Client: What chemical problem does this site on the Methylophaga peptidase C39 domain-containing protein pose?

Consultant: It mixes aromatic rings with lysines, arginines and polar loops, so a binder must cover greasy surfaces while satisfying nearby charges. All structures and binding effects here are computed from a predicted interface, not measured.

Client: The target sequence is: MNSQSNYWAIVQEETTGCGIAACANLAQISYAEAKQLANSLGIYAEDKRLWSETAHIRQLLSALNIAASKKQTAFDSWDKLPEKALIALKWREKSGNAFWHWAVFIRQGNDAIVIDSAQRLKSPIRTDFGRMKPKWFIEVE

Our starting minibinder, the first template, is: MSLEEREELFDKIVNLIMQNDENSKKFFSILKERLGTPSVFEVVLDYDELSDEEFQIMKDAYEESVEILNQ

A model of the two together, with the target as the first chain:
Amino acid sequence: MNSQSNYWAIVQEETTGCGIAACANLAQISYAEAKQLANSLGIYAEDKRLWSETAHIRQLLSALNIAASKKQTAFDSWDKLPEKALIALKWREKSGNAFWHWAVFIRQGNDAIVIDSAQRLKSPIRTDFGRMKPKWFIEVE
Amino acid sequence: MSLEEREELFDKIVNLIMQNDENSKKFFSILKERLGTPSVFEVVLDYDELSDEEFQIMKDAYEESVEILNQ
Repeated sequence: MNSQSNYWAIVQEETTGCGIAACANLAQISYAEAKQLANSLGIYAEDKRLWSETAHIRQLLSALNIAASKKQTAFDSWDKLPEKALIALKWREKSGNAFWHWAVFIRQGNDAIVIDSAQRLKSPIRTDFGRMKPKWFIEVE
Repeated sequence: MSLEEREELFDKIVNLIMQNDENSKKFFSILKERLGTPSVFEVVLDYDELSDEEFQIMKDAYEESVEILNQ
């Protein structure tokens, strides 16, 4: 538990803000702080490059001093995920484009969660692993 | 609604929102108002799992968006 903060799971505050929220969750900062940093870099939630490519989220992570693997690794099983990862949920391919919902996987010992920032969820902390079907992941840290 | 109808609408929505940011903002704004939820991007990604009622709302939002943008 952070001694200075009461936030642990950050919910996105913009329609297409899951990438910014994922970075906020990894950095343990507020959505507003992550957004302010992103916007200062020319990265905006509504820019489709944030939710259909990886370059913008990698740029934001770099500005947050969070190391990310240069590889997108195909998802195999939850047991094989590293301790921290960005995961691509709800992967879709249409008309030469790919889109996905960003979420964060965190393992602490034998306990694992997905932090899913979507506002329509009852809880941003998910353990319903059988219902989530990641396409790939990027190891972080 | 058939899966084929859902796939067809999804393809149309993708073409609309990927064309430029103005199209994307207009469509998501309309869909947000009609569904009453801010998480409308994730709703679009769930197109094949929406209830028929939610799917019809998304279809209506798409049609309204195209009508406005084709001014």

What happens with Met18Trp, Lys32Tyr, Phe41Leu and Tyr47Asp together?

Consultant: The mutant scores far below the template and has no reliable placement. In the template, Met18 and Phe41 both touch the target's Trp51, Tyr47 lies against its Arg92, and Lys32 grazes its Thr15. Reshaping the hydrophobic face may hurt, but no change can be singled out.

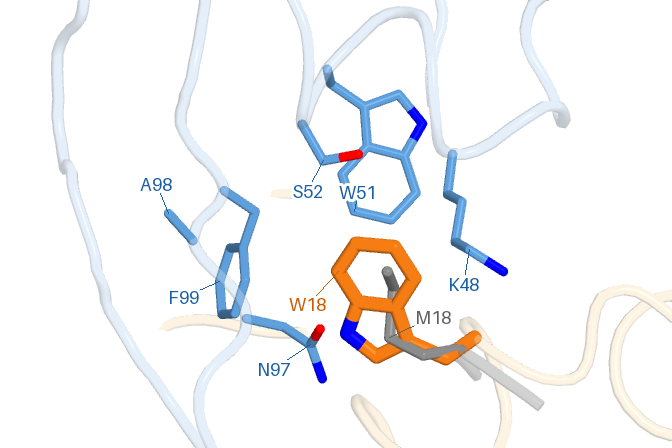
Met18Trp near target Lys48, Trp51 and Phe99, with the old side chain gray, the new one orange and target residues blue. The close-ups each come from a single predicted structure, whose polar contacts are dashed; the description keeps to bonds found in a majority of the models.

Client: And Glu54Lys, in helix 4?

Consultant: It is a far poorer predicted binder, with an uncertain position. Glu54 forms a salt bridge with target Arg120, and lysine probably turns that attraction into repulsion.

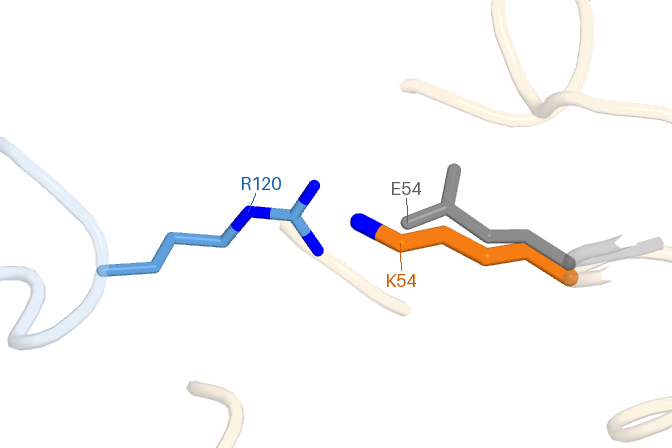
Glu54Lys beside target Arg120, overlaid on the template's pose.

Client: What about Asp11Glu, Ser39Met, Glu42Leu and Tyr47His?

Consultant: The modelled interface deteriorates sharply, leaving no trustworthy arrangement. Ser39 normally hydrogen-bonds to the backbone of target Gln119, and Glu42 to target Gln12 and His101. Greasy replacements cannot supply those bonds, though the other changes may also contribute.

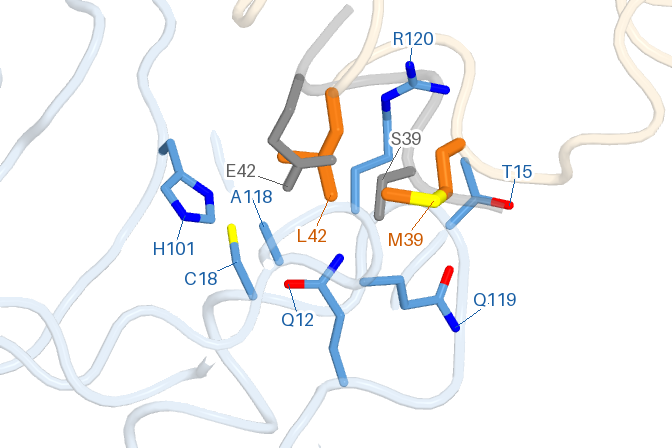
Glu42Leu and Ser39Met near target Gln12, His101 and Gln119.

Client: Glu42Gly alone?

Consultant: That scores far lower, and the model cannot place it confidently. Glycine removes the carboxylate serving target Gln12 and His101, along with the contact to Ala118. Its flexibility may also loosen the binder's helix 3.

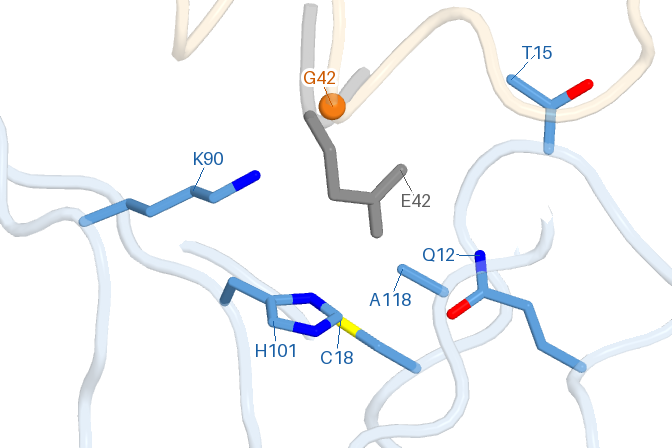
Glu42Gly near target Gln12, His101 and Ala118.

Client: How do Asn15Tyr, Ser24His, Phe28Leu and Glu42Lys fare together?

Consultant: Predicted binding is far poorer, with no dependable geometry. Asn15 and Ser24 scarcely reach the target, while Phe28 rests on its Thr15 and Thr16. Losing Glu42 is a plausible cause, but this mutant doesn't isolate it.

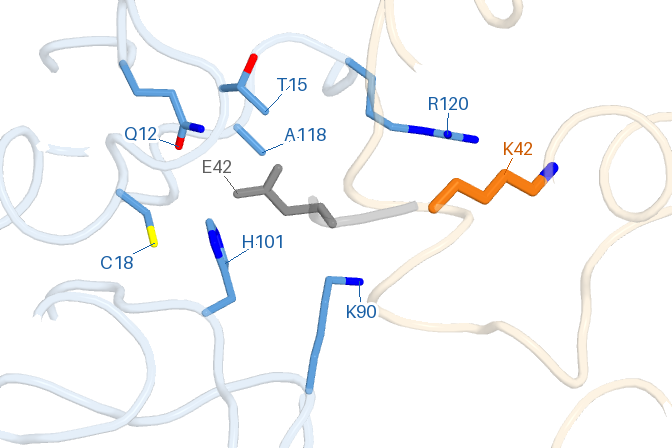
Glu42Lys near target Gln12, Lys90 and His101, overlaid on the template's pose.

Client: What does Phe10Thr do?

Consultant: The score is essentially unchanged, so the template stays. The helix 1 ring lies against target Arg92 and Lys94, whereas threonine makes no lasting contact. The binder's Phe41 also leaves target Trp100, but its Asn20 and Lys32 pick up target Glu46 and Thr15, perhaps compensating.

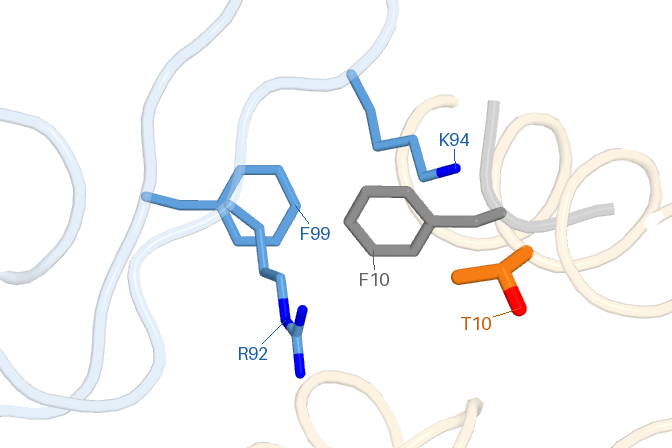
Phe10Thr near target Arg92, Lys94 and Phe99.

Client: And Ser24Arg, in helix 2?

Consultant: The modelled interface improves, and this mutant becomes the template. Serine only brushes target Trp51, while arginine lies against it and hydrogen-bonds to the backbone of target Glu46. A long chain with a hydrogen-donating tip seems to suit that gap. The binder's Phe10 and Lys32 also gain contacts with target Phe99 and Thr15.

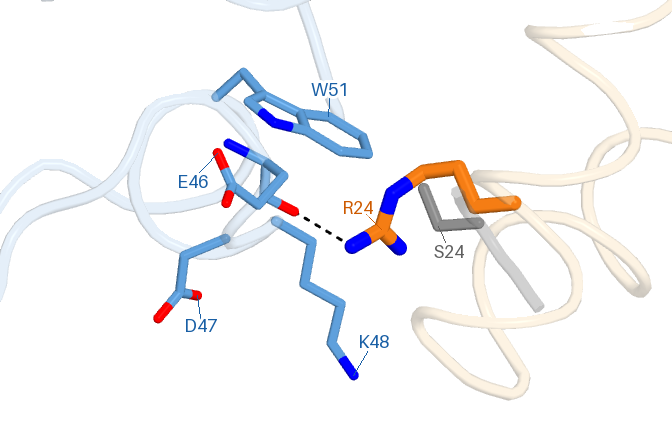
Ser24Arg near target Glu46 and Trp51.

Client: What follows from Glu42Asp?

Consultant: It scores below the new template. Aspartate keeps the charge but is one carbon shorter, and the hydrogen bonds to target Gln12 and His101 fade to glancing contacts. The binder's Leu45 also loses target Trp100. Reach apparently matters as well as charge.

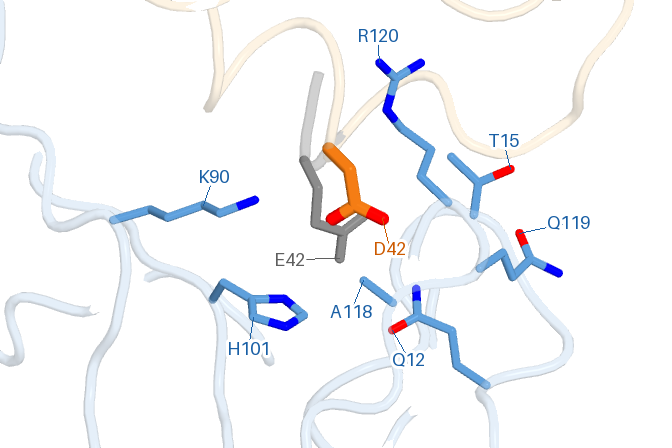
Glu42Asp near target Gln12, Lys90 and His101.

Client: Phe28Tyr?

Consultant: This is a poorer predicted binder. Both rings sit against target Thr15 and Thr16, so the contacts don't explain why adding a hydroxyl costs anything.

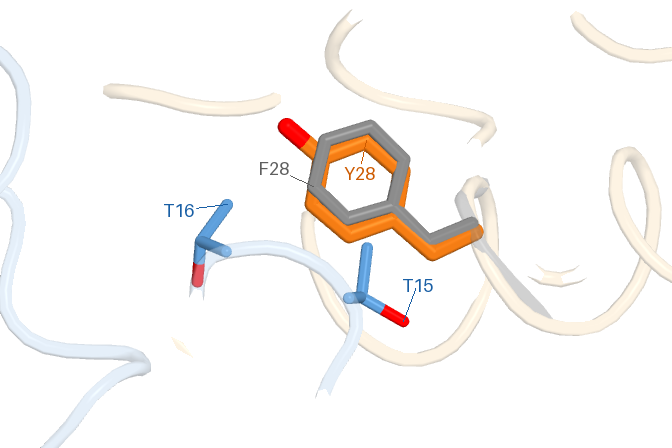
Phe28Tyr beside target Thr15 and Thr16.

Client: What about Glu42Lys by itself?

Consultant: The score falls far below the template's, and no convincing complex emerges. Lysine would put a positive charge beside target Lys90 and remove the hydrogen-bond acceptor for Gln12 and His101. Together with the glycine and aspartate results, this suggests a specific need for glutamate.

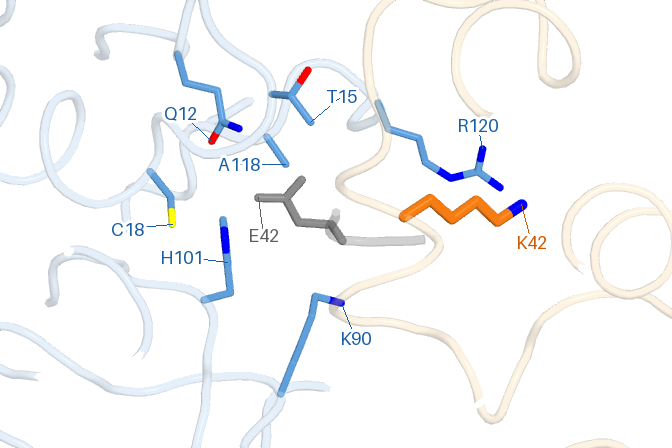
Glu42Lys among target Gln12, Lys90 and His101, overlaid on the template's pose.

Client: And Thr37Asp, in the loop before helix 3?

Consultant: The modelled interface deteriorates severely, and the binder's position becomes uncertain. Thr37 only skims target Arg120, which an acid might be expected to attract. The contacts offer no explanation, although the loop's shape could depend on threonine.

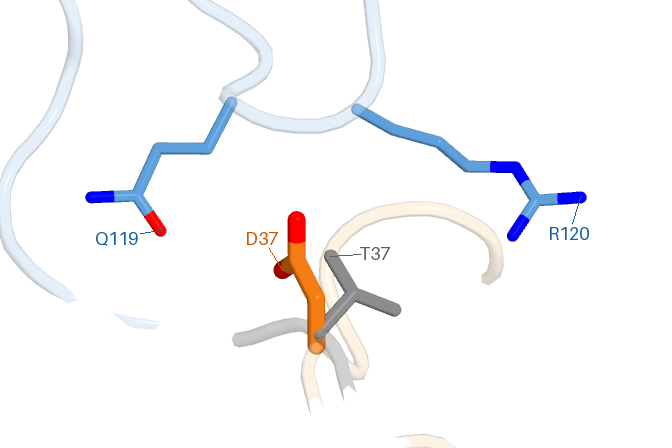
Thr37Asp near target Gln119 and Arg120, overlaid on the template's pose.

Client: How about Val14Thr, Leu45Pro, Asp46His and Tyr47His?

Consultant: They give a far poorer predicted binder that cannot be placed reliably. Leu45 nestles among target Lys90, Arg92, Phe99, Trp100 and His101, and its backbone hydrogen-bonds to Arg92. Proline could distort that backbone, while histidine gives up Asp46's salt bridge with target Lys90. The individual costs are unresolved.

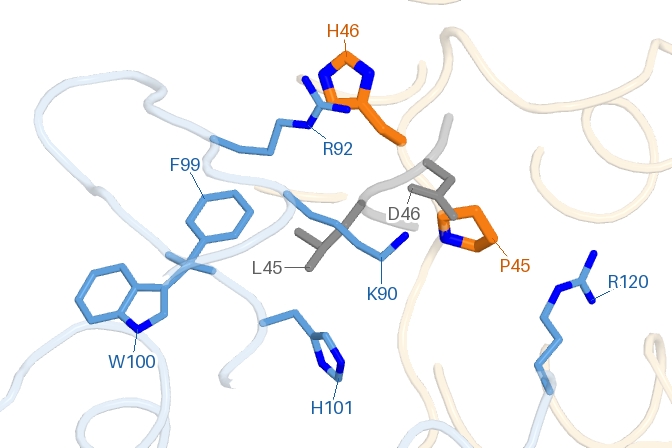
Leu45Pro and Asp46His near target Lys90, Arg92 and Trp100, overlaid on the template's pose.

Client: Phe41Ile with Leu45Phe?

Consultant: The pair scores far below the template, without a credible binding geometry. Phe41 spans target Thr15, Thr16, Trp51, Phe99 and Trp100, adjoining Leu45's pocket. Both replacements remain hydrophobic, so shape probably matters at one or both positions.

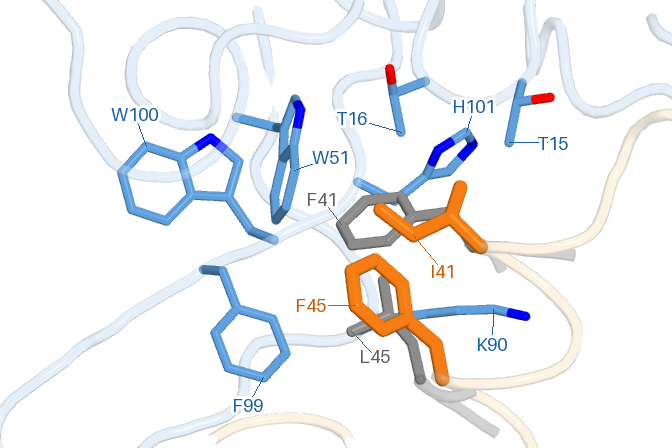
Leu45Phe and Phe41Ile near target Trp51, Phe99 and Trp100.

Client: And Val14Tyr with Leu45Tyr?

Consultant: Predicted binding is much poorer, and the placement is doubtful. Val14 fits against target Lys94 and Phe99, and Leu45 is closely surrounded. Either tyrosine might be too bulky.

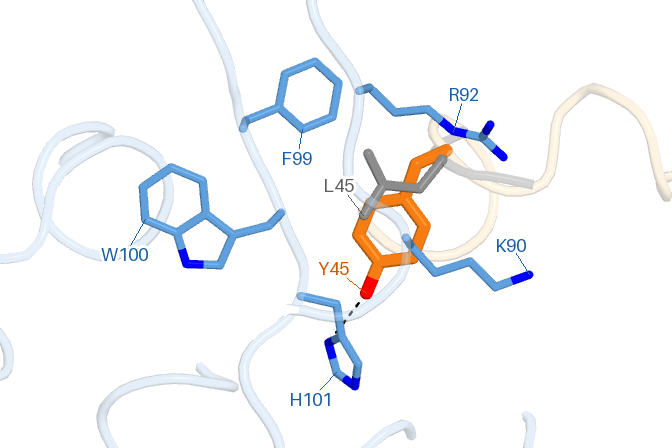
Leu45Tyr near target Lys90, Phe99, Trp100 and His101.

Client: What do Lys25Arg and Pro38Ala do?

Consultant: This mutant is a better predicted binder and takes over as the template. Lys25 has no steady partner, whereas arginine forms a salt bridge with target Glu46. Ala38 touches target Glu14, and its backbone hydrogen-bonds to Gln119 where proline's bonds to Thr15. The binder's Thr37 also engages target Gln119 and Arg120, though its Lys32 loses Thr15. The gain could come from the charge pair, the resettled loop or both.

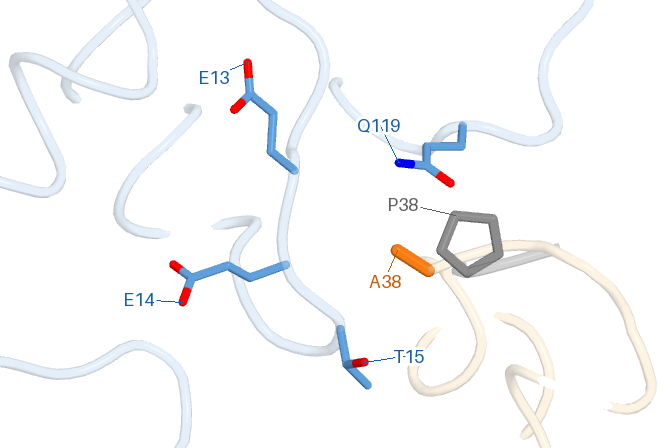
Pro38Ala near target Glu14, Thr15 and Gln119.

Client: And Val14Ile, Met18Leu, Phe28Trp and Asp48Thr?

Consultant: The mutant scores above the template and replaces it. Ile14 keeps target Lys94 and Phe99, while Leu18 keeps target Lys48 and trades Trp51 and Asn97 for Phe99. Trp28 holds target Thr15 but not Thr16, and Thr48 hydrogen-bonds to target Arg92 in place of a salt bridge. The binder's Arg24 exchanges its earlier contacts for a salt bridge with target Glu46. A snugger fit around Phe99 may help, but the credit is shared.

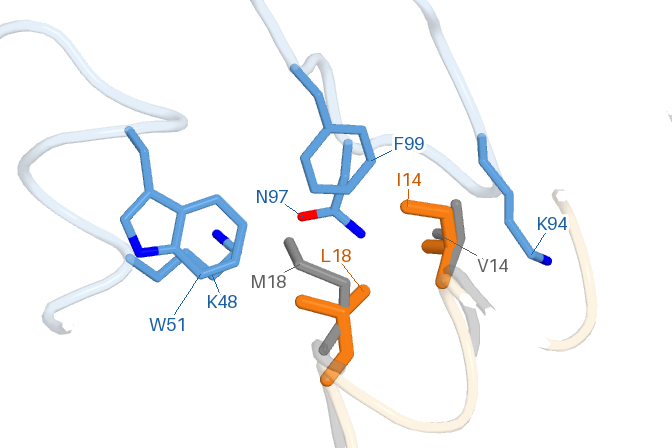
Met18Leu and Val14Ile near target Lys48, Lys94 and Phe99.

Client: Which design is best overall?

Consultant: That last mutant, which scores far above the start and has a confidently predicted interface. It carries Val14Ile, Met18Leu, Ser24Arg, Lys25Arg, Phe28Trp, Pro38Ala and Asp48Thr.

Its sequence is: MSLEEREELFDKIINLILQNDENRRKFWSILKERLGTASVFEVVLDYTELSDEEFQIMKDAYEESVEILNQ

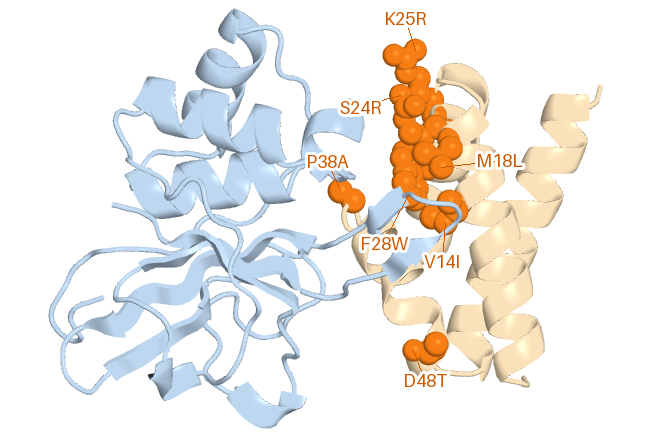
The final complex, with the target pale blue, the binder pale orange and side chains differing from the start as orange spheres.

Client: So what does this target want from a binder?

Consultant: The predictions favor acids at specific spots: Glu42 reaching target Gln12 and His101, and Glu54 pairing with target Arg120. Near target Glu46 they favor arginine, clearly at binder position 24 and possibly at 25.

The binder's Phe41 and Leu45 cover the target's aromatic patch, supported by aliphatic residues at 14 and 18, while Asp46 pairs with target Lys90. These preferences are less certain because those positions change only in groups. The loop at binder positions 37 to 39 supplies hydrogen bonds to target Gln119, and the ring at position 10 appears dispensable.

The predictions argue against shortening or removing Glu42, reversing the charge at 42 or 54, and placing aspartate at 37 or tyrosine at 28. More tentatively, they discourage proline or aromatic rings at 45.